Researcher: The target is a winged helix-turn-helix transcriptional regulator from a Candidatus Woesearchaeota archaeon.

Target sequence: MAEENKEAMRCRTILEVLGKPKEHVEEIIKKLVEKVKENPDSSVLSEKFAEIKPQGETMFSTFVELEIIFKGIESMIDFCFEFMPSSIEVEKPEQLTLRNRDITDFFNDLQARLHDTDMAARTLQAERDMLKRNFKIMIGNMITVLIKIGRNTLEDLSKYTGINKEEIQKHIEKLVEEGKIKEEGGVFTL

Starting minibinder: NKIRELRRAFRRLERIFALIERNVDNGGDDDDIDELLEEAMKVFKKAAKLFREIDKEMEEAEQ

Here is the predicted structure of the unmutated complex.
Amino acid sequence: MAEENKEAMRCRTILEVLGKPKEHVEEIIKKLVEKVKENPDSSVLSEKFAEIKPQGETMFSTFVELEIIFKGIESMIDFCFEFMPSSIEVEKPEQLTLRNRDITDFFNDLQARLHDTDMAARTLQAERDMLKRNFKIMIGNMITVLIKIGRNTLEDLSKYTGINKEEIQKHIEKLVEEGKIKEEGGVFTL
Amino acid sequence: NKIRELRRAFRRLERIFALIERNVDNGGDDDDIDELLEEAMKVFKKAAKLFREIDKEMEEAEQ
């Protein structure tokens, strides 16, 4: 910013953590607060840690509510990008005056970050789809080999793959549909 | 990392499957085929576990 905006800002903010196991989540939230306190451009006035809660089947979540004084709006904005709080409320001052350049810089940074997050998510989904496809091919190859060595009933295929009968039936049906295997009287052949 | 481990498991399975097929085609010893099958089952089980862990982690990351 070409001209400094040094009006101190008092904010209430919430940082959230999601992870596993429970002890790791507790460690991470505490480390986050320690990292916030290392910033010379802000002062933490209070910290209120929440209880750690289960989130879905395998994950845990928690949050901390912080009251922070920032030396200026630039420090607050930097905090938001670094720590990605789930909420921030500016308590003081009641009103701010910003230059158009300051507003422009903020929204361009935000837009770039949103774009990068979207691209990372799309890349992750593409990789997941590729791994899923490759694993389905491997299941089919395992089925084919088992049939070739005489392990050619639904019970055999389920036993040797470790995949339950209902699930492996779907893979078998696809292979039959593709003409890669045949079914006759509960026995599969190539 | 887990993805790399999974890819390595896939390559090993492909190699084992090729060896089984070669032994079957050449009238190989049933004991050799059973030994290869046992190894394939072990590697396949590891691959399935890795895949489910990766898939779950990726699904949670998308939320």
């Amino acid at each position: 910013m070409a001209e400094e905006n040094k009006e101190a800002m008092r904010c209430r903010t919430i940082l959230e953590v999601l992870g596993k196991p429970k002890e790791h989540v507790e460690e991470i939230i505490k480390k986050l607060v320690e990292k916030v306190k290392e910033n010379p451009d802000s002062s933490v006035l209070s910290e209120k840690f929440a209880e750690i809660k289960p989130q879905g089947e395998t994950m845990f979540s928690t949050f901390v509510e912080l009251e922070i004084i920032f030396k200026g709006i630039e420090s607050m904005i930097d905090f938001c990008f670094e720590f990605m709080p789930s909420s921030i409320e500016v308590e003081k001052p009641e009103q701010l005056t910003l230059r158009n350049r300051d507003i422009t810089d903020f929204f361009n940074d935000l837009q770039a970050r949103l774009h990068d997050t979207d691209m990372a998510a799309r890349t992750l989904q593409a990789e997941r789809d590729m791994l899923k496809r490759n694993f389905k091919i491997m299941i089919g190859n395992m089925i084919t080999v088992l049939i070739k060595i005489g392990r050619n009933t639904l019970e055999d295929l389920s036993k040797y793959t470790g995949i339950n009968k209902e699930e492996i039936q779907k893979h078998i049906e696809k292979l039959v549909e593709e003409g890669k295997i045949k079914e006759e009287g509960g026995v599969f052949t190539l | 990392n887990k993805i790399r481990e999974l890819r390595r498991a896939f390559r090993r399975l492909e190699r084992i499957f090729a060896l089984i097929e070669r032994n079957v085609d050449n009238g190989g010893d049933d004991d050799d085929i059973d030994e290869l099958l046992e190894e394939a089952m072990k590697v396949f089980k590891k691959a399935a576990k890795l895949f489910r862990e990766i898939d779950k982690e990726m699904e949670e990351a998308e939320q």

How does the binder sit?

Modeller: Its two helices lie along a mostly helical site. Binder F10, F17, F44 and F51 cover a hydrophobic strip that includes target L131, F135, M138, M142 and V145, with salt bridges around the edges. Residues numbered above 100 are always the target's. All structures and binding effects here are computed, not measured.

Researcher: With this design as the template, how does binding shift, if at all, with F10W/L13Q?

Modeller: It is predicted to shift sharply downward. Binder F10 lies against target N134, F135 and M138, whereas W10 misses F135. Q13 still touches M138, but with a polar side chain. Either substitution could be responsible.

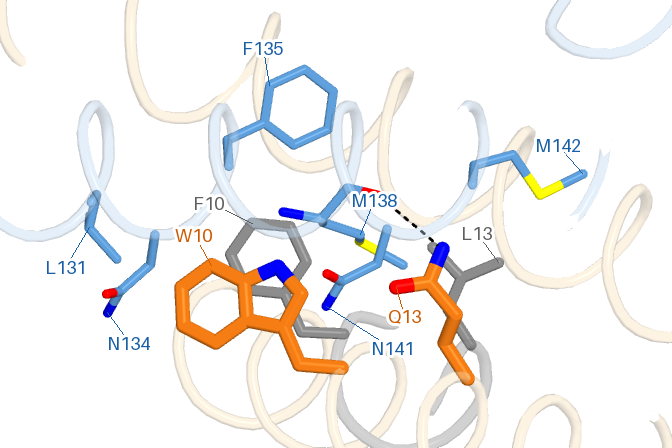
F10W/L13Q near target N134, F135 and M138, with old side chains gray, new ones orange and target residues blue. In every panel, a dashed line is a polar contact in that particular model; a bond that most other predictions lack is treated as absent in the text.

Researcher: How does L6M/E62K alter recognition of the target?

Modeller: Predicted recognition worsens. Binder L6 only grazes L131, while M6 reaches F135. However, K62 replaces a salt bridge to target R128 with a like charge, and that repulsion may outweigh its new hydrogen bond to Q125.

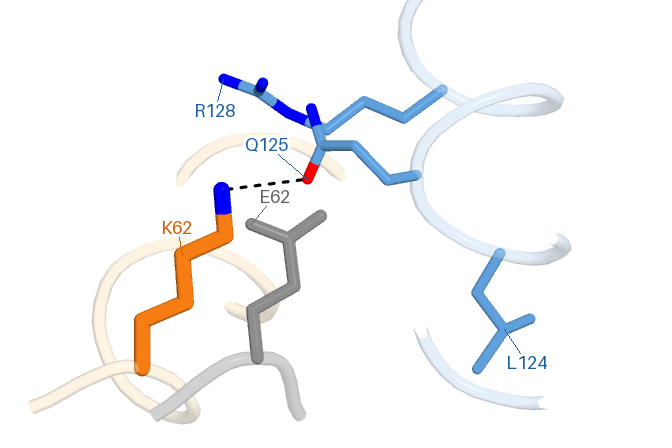
E62K with target L124, Q125 and R128.

Researcher: True or false: L6K/F17Y would outperform the template.

Modeller: False, it is predicted to underperform badly. Binder K6 rests against L131, but Y17 loses the phenylalanine's contact with M138, and the bridge from binder R7 to target E127 disappears. The added hydroxyl may sit poorly on this largely nonpolar surface.

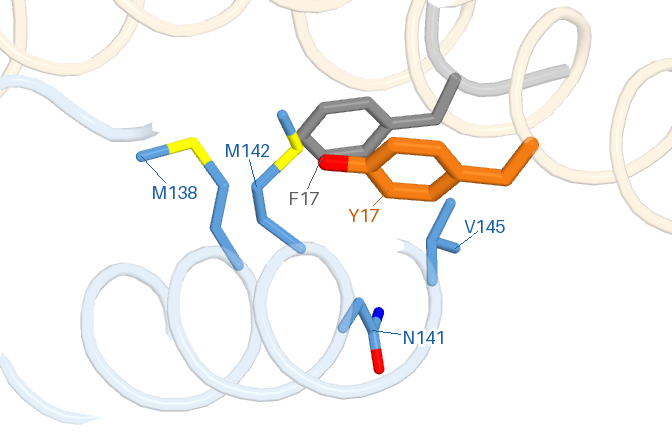
F17Y with target M138, N141, M142 and V145.

Researcher: Is F10I/V24I likely to strengthen binding?

Modeller: No, it is expected to weaken it greatly. Binder I10 only brushes M138, giving up N134 and F135, so a branched chain seems a poor replacement for the ring. Position 24 moves from target K148 to I149, and binder E21 replaces D25 as K148's salt-bridge partner.

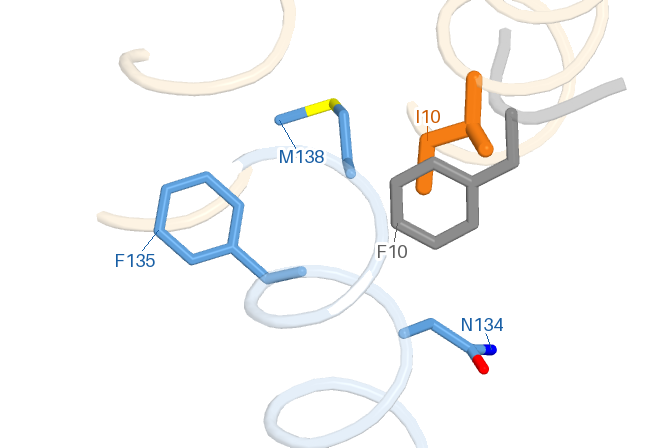
F10I with target N134, F135 and M138.

Researcher: Does F17Y/D25Y retain, exceed or fall short of the template's binding?

Modeller: It falls far short in the prediction. Binder Y17 again misses M138, and Y25 gives up the salt bridge to K148 without finding a stable partner. Binder V24 also leaves K148.

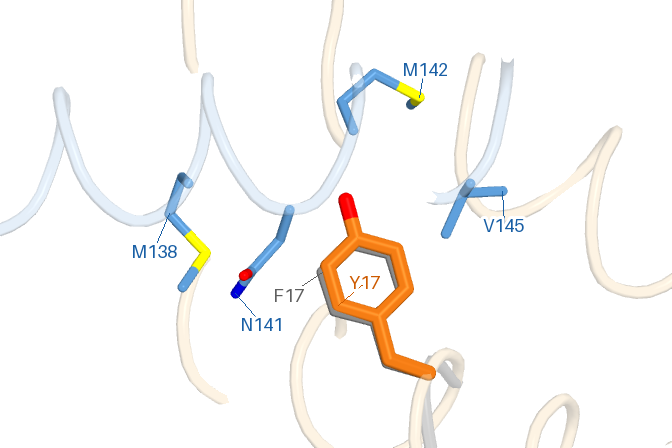
F17Y with target M138, N141, M142 and V145, the old binder overlaid on the new pose.

Researcher: Would D55N/K56N bind better or worse than the template?

Modeller: Worse, as modelled. Binder D55 pairs with target R128, and binder K56 with target E57. Neutral asparagines form neither salt bridge, which plausibly explains the drop.

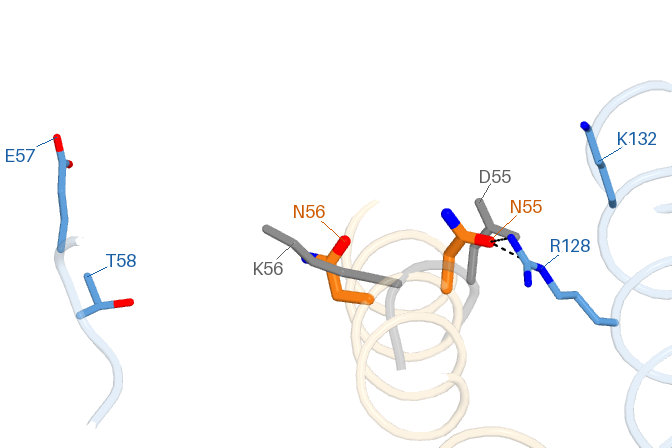
D55N/K56N with target E57, T58, R128 and K132.

Researcher: Which way does binding move with D55W/M58K?

Modeller: Steeply downward, by prediction. Binder W55 leans on R128 and K132 but cannot make the aspartate's salt bridge. K58 loses the methionine's contact with L124 and brings a positive charge beside R128, which probably prefers acidic neighbours.

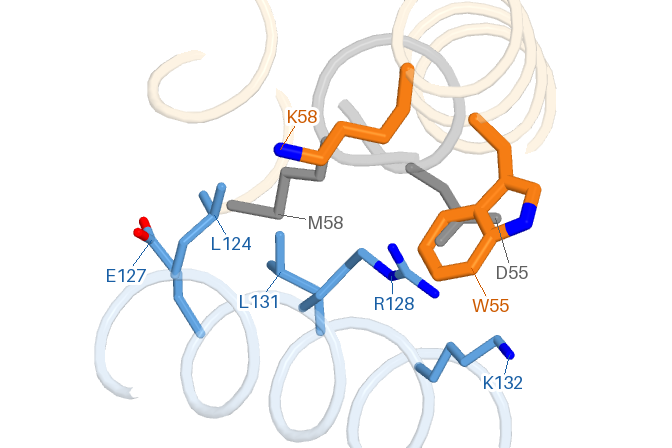
D55W/M58K with target L124, R128 and K132.

Researcher: What does F10L/E59D do to recognition?

Modeller: Modelled recognition is much poorer. Binder D59 forms a salt bridge with R128, which E59 scarcely reached, but L10 keeps only M138. Losing the ring's coverage of N134 and F135 is the likelier cost.

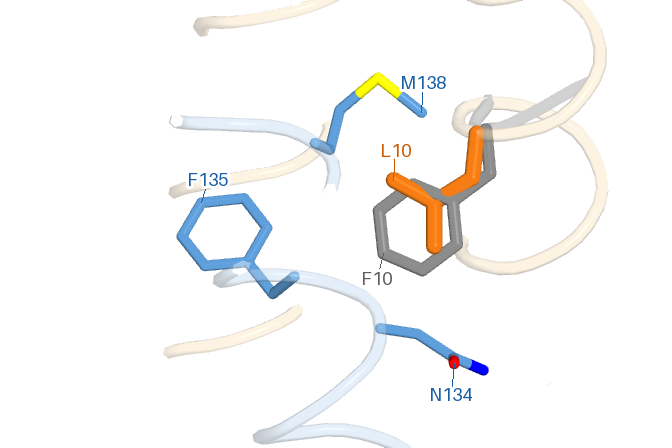
F10L with target N134, F135 and M138.

Researcher: True or false: A40L/M58F would beat the template.

Modeller: False, the two are predicted to roughly tie, so the template stays. Binder L40 reaches M142, where alanine had no lasting contact, and F58 keeps the methionine's partners, L124 and R128. Losses elsewhere, including binder F17's contact with M138, may offset the gain.

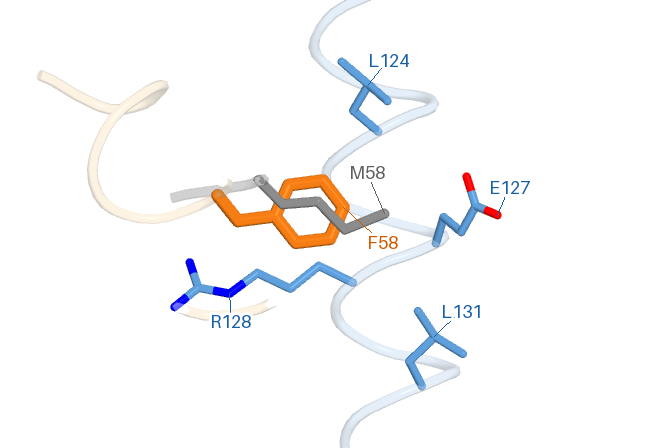
M58F with target L124 and R128.

Researcher: Is E14I/M41E likely to tighten binding?

Modeller: No, the prediction is weaker binding. Binder I14 makes fuller contact with M138, E41 lies against Y160 as methionine did, and binder K45 gains a hydrogen bond to the K159 backbone. The bridges from binder D25 to target K148 and binder K56 to target E57 vanish, but the contacts leave the cause unclear.

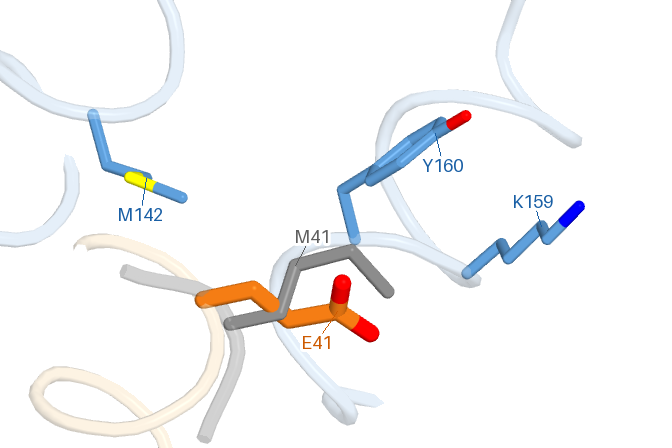
M41E with target M142, K159 and Y160.

Researcher: Does I20K/F51L match, exceed or fall short of the template?

Modeller: Its predicted binding falls well short. In the template, binder I20 covers V145, and F51 spans L131, K132 and F135. The variant has no reliable placement on the target, so its contacts cannot be read. Adding a charge and removing a ring could each disrupt hydrophobic packing.

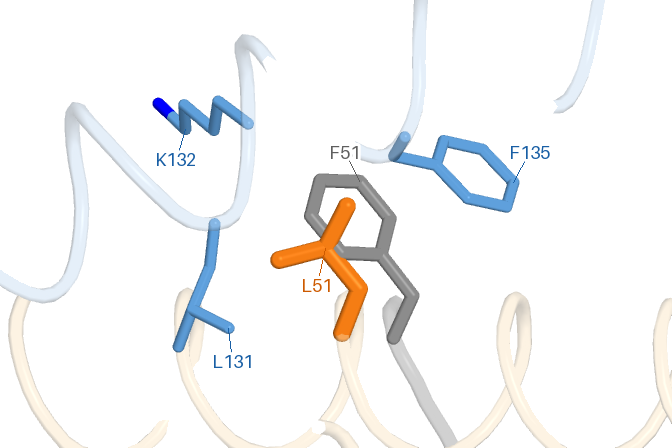
F51L with target L131, K132 and F135.

Researcher: Would D34S/M41E bind better or worse?

Modeller: Better, according to the prediction, and it becomes the template. Binder S34 gives up the salt bridge to R151, while E41 stays against Y160. Binder K45 again bonds to the K159 backbone and touches T161, and binder M58 reaches L131. Since M41E also appeared in a poorer design, its partner seems to matter, and neither substitution earns sole credit.

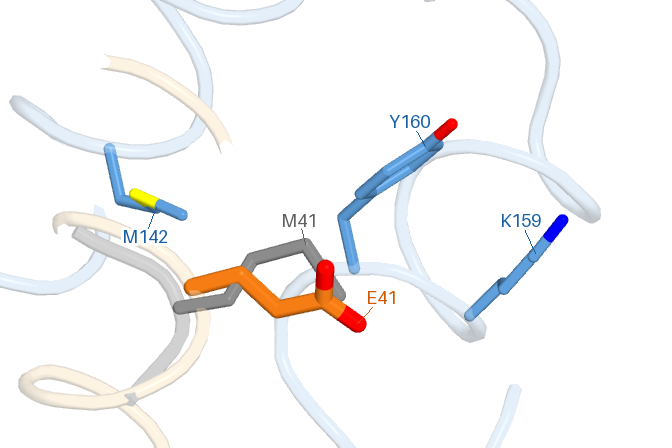
M41E with target M142, K159 and Y160.

Researcher: From this template, how does binding shift with F10I/F17Y?

Modeller: Computed binding drops a long way. Binder I10 retains only F135. Y17 keeps M138 this time and trades N141 for L146, while binder I20, V24 and L37 all lose contacts. The hydrophobic face appears to seat differently.

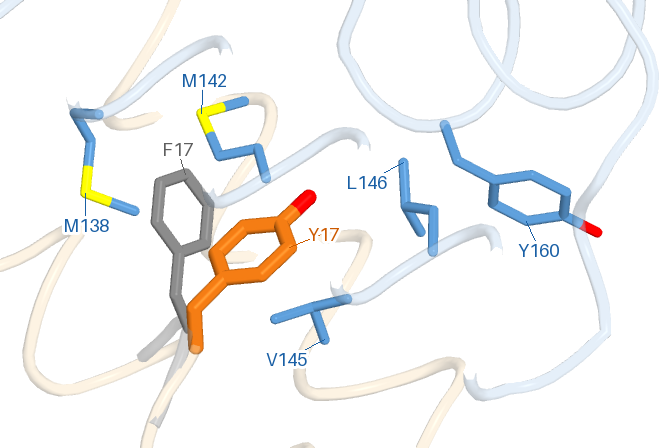
F17Y with target M138, M142, V145 and L146, the old binder overlaid on the new pose.

Researcher: How does F10L/I20V affect recognition?

Modeller: It worsens greatly in the model. Binder L10 holds F135 and M138 and swaps N134 for L131, while the shorter V20 hardly reaches V145. Binder K45 loses its backbone hydrogen bond. Two smaller side chains probably fill the interface less snugly.

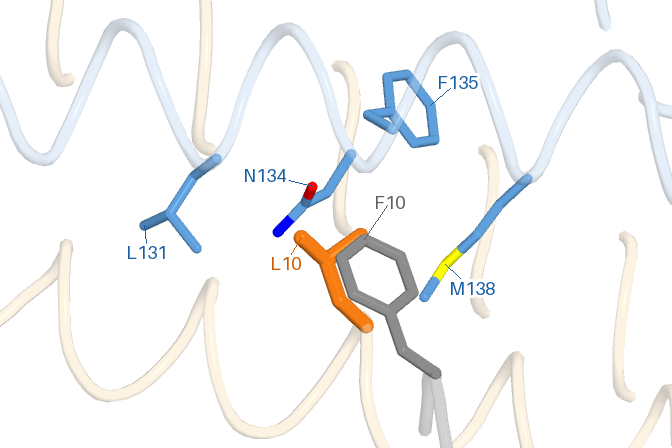
F10L with target L131, N134, F135 and M138.

Researcher: True or false: F17W/I54F would outdo the template.

Modeller: False, it is expected to do far worse. Binder W17 keeps all the phenylalanine's partners, and F54 lies against R128 and L131, where isoleucine only grazed L131. Yet binder L13 leaves M138, and V24 and D25 leave K148. The extra bulk may displace these neighbours.

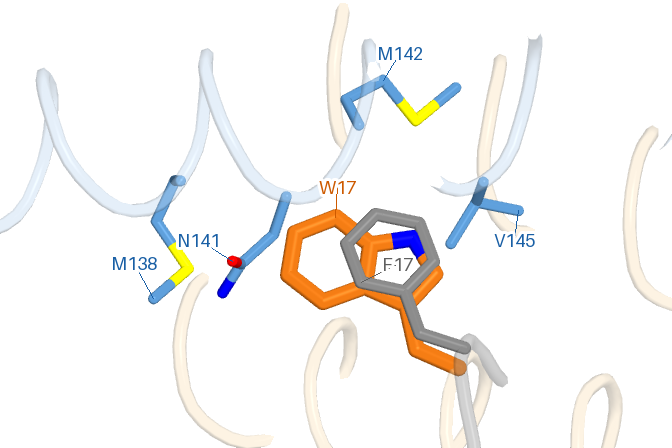
F17W with target M138, N141, M142 and V145.

Researcher: Is E21T/F51Y likely to strengthen binding?

Modeller: Yes, it is predicted to, and both substitutions are carried forward. Binder T21 settles against K148, which glutamate only skimmed. Y51 keeps the ring's contacts with L131, K132 and F135. The closer fit at K148 may help, though neither substitution appears alone.

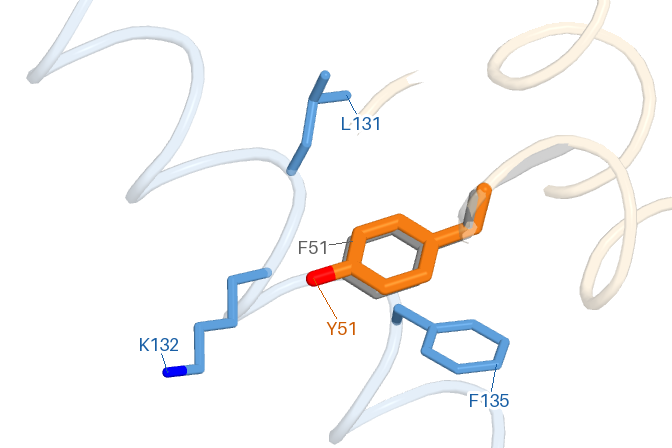
F51Y with target L131, K132 and F135.

Researcher: Which design is best overall?

Modeller: The one carrying E21T/D34S/M41E/F51Y. Its predicted binding is far better than the starting design's, and its interface is modelled with confidence.

Final sequence: NKIRELRRAFRRLERIFALITRNVDNGGDDDDISELLEEAEKVFKKAAKLYREIDKEMEEAEQ

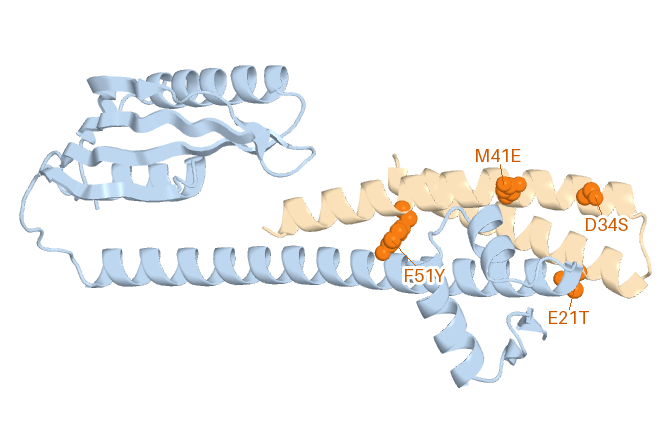
The final complex, with the target pale blue, the binder pale orange and side chains that differ from the start as orange spheres.

Researcher: What does this target want from a binder?

Modeller: The predictions favor an aromatic core over target L131, F135, M138, M142 and V145. Binder F10 and F17 look especially worth keeping: every design replacing either fares far worse, though always with a second substitution. Position 51 suits phenylalanine or tyrosine, and 20 suits isoleucine. Binder F44 sits centrally in this core but is never varied.

Around the core, they favor acidic binder residues at 55, 59 and 62 facing target R128, and a hydrophobic side chain at 58 against L124. In the best design, binder T21, V24 and D25 meet target K148, while E41 lies against Y160 and K45 bonds to the K159 backbone. The salt bridge to R151 appears dispensable.

They disfavor positive charge beside R128, smaller or polar side chains in place of the core residues, and bigger rings at binder positions 10 and 17.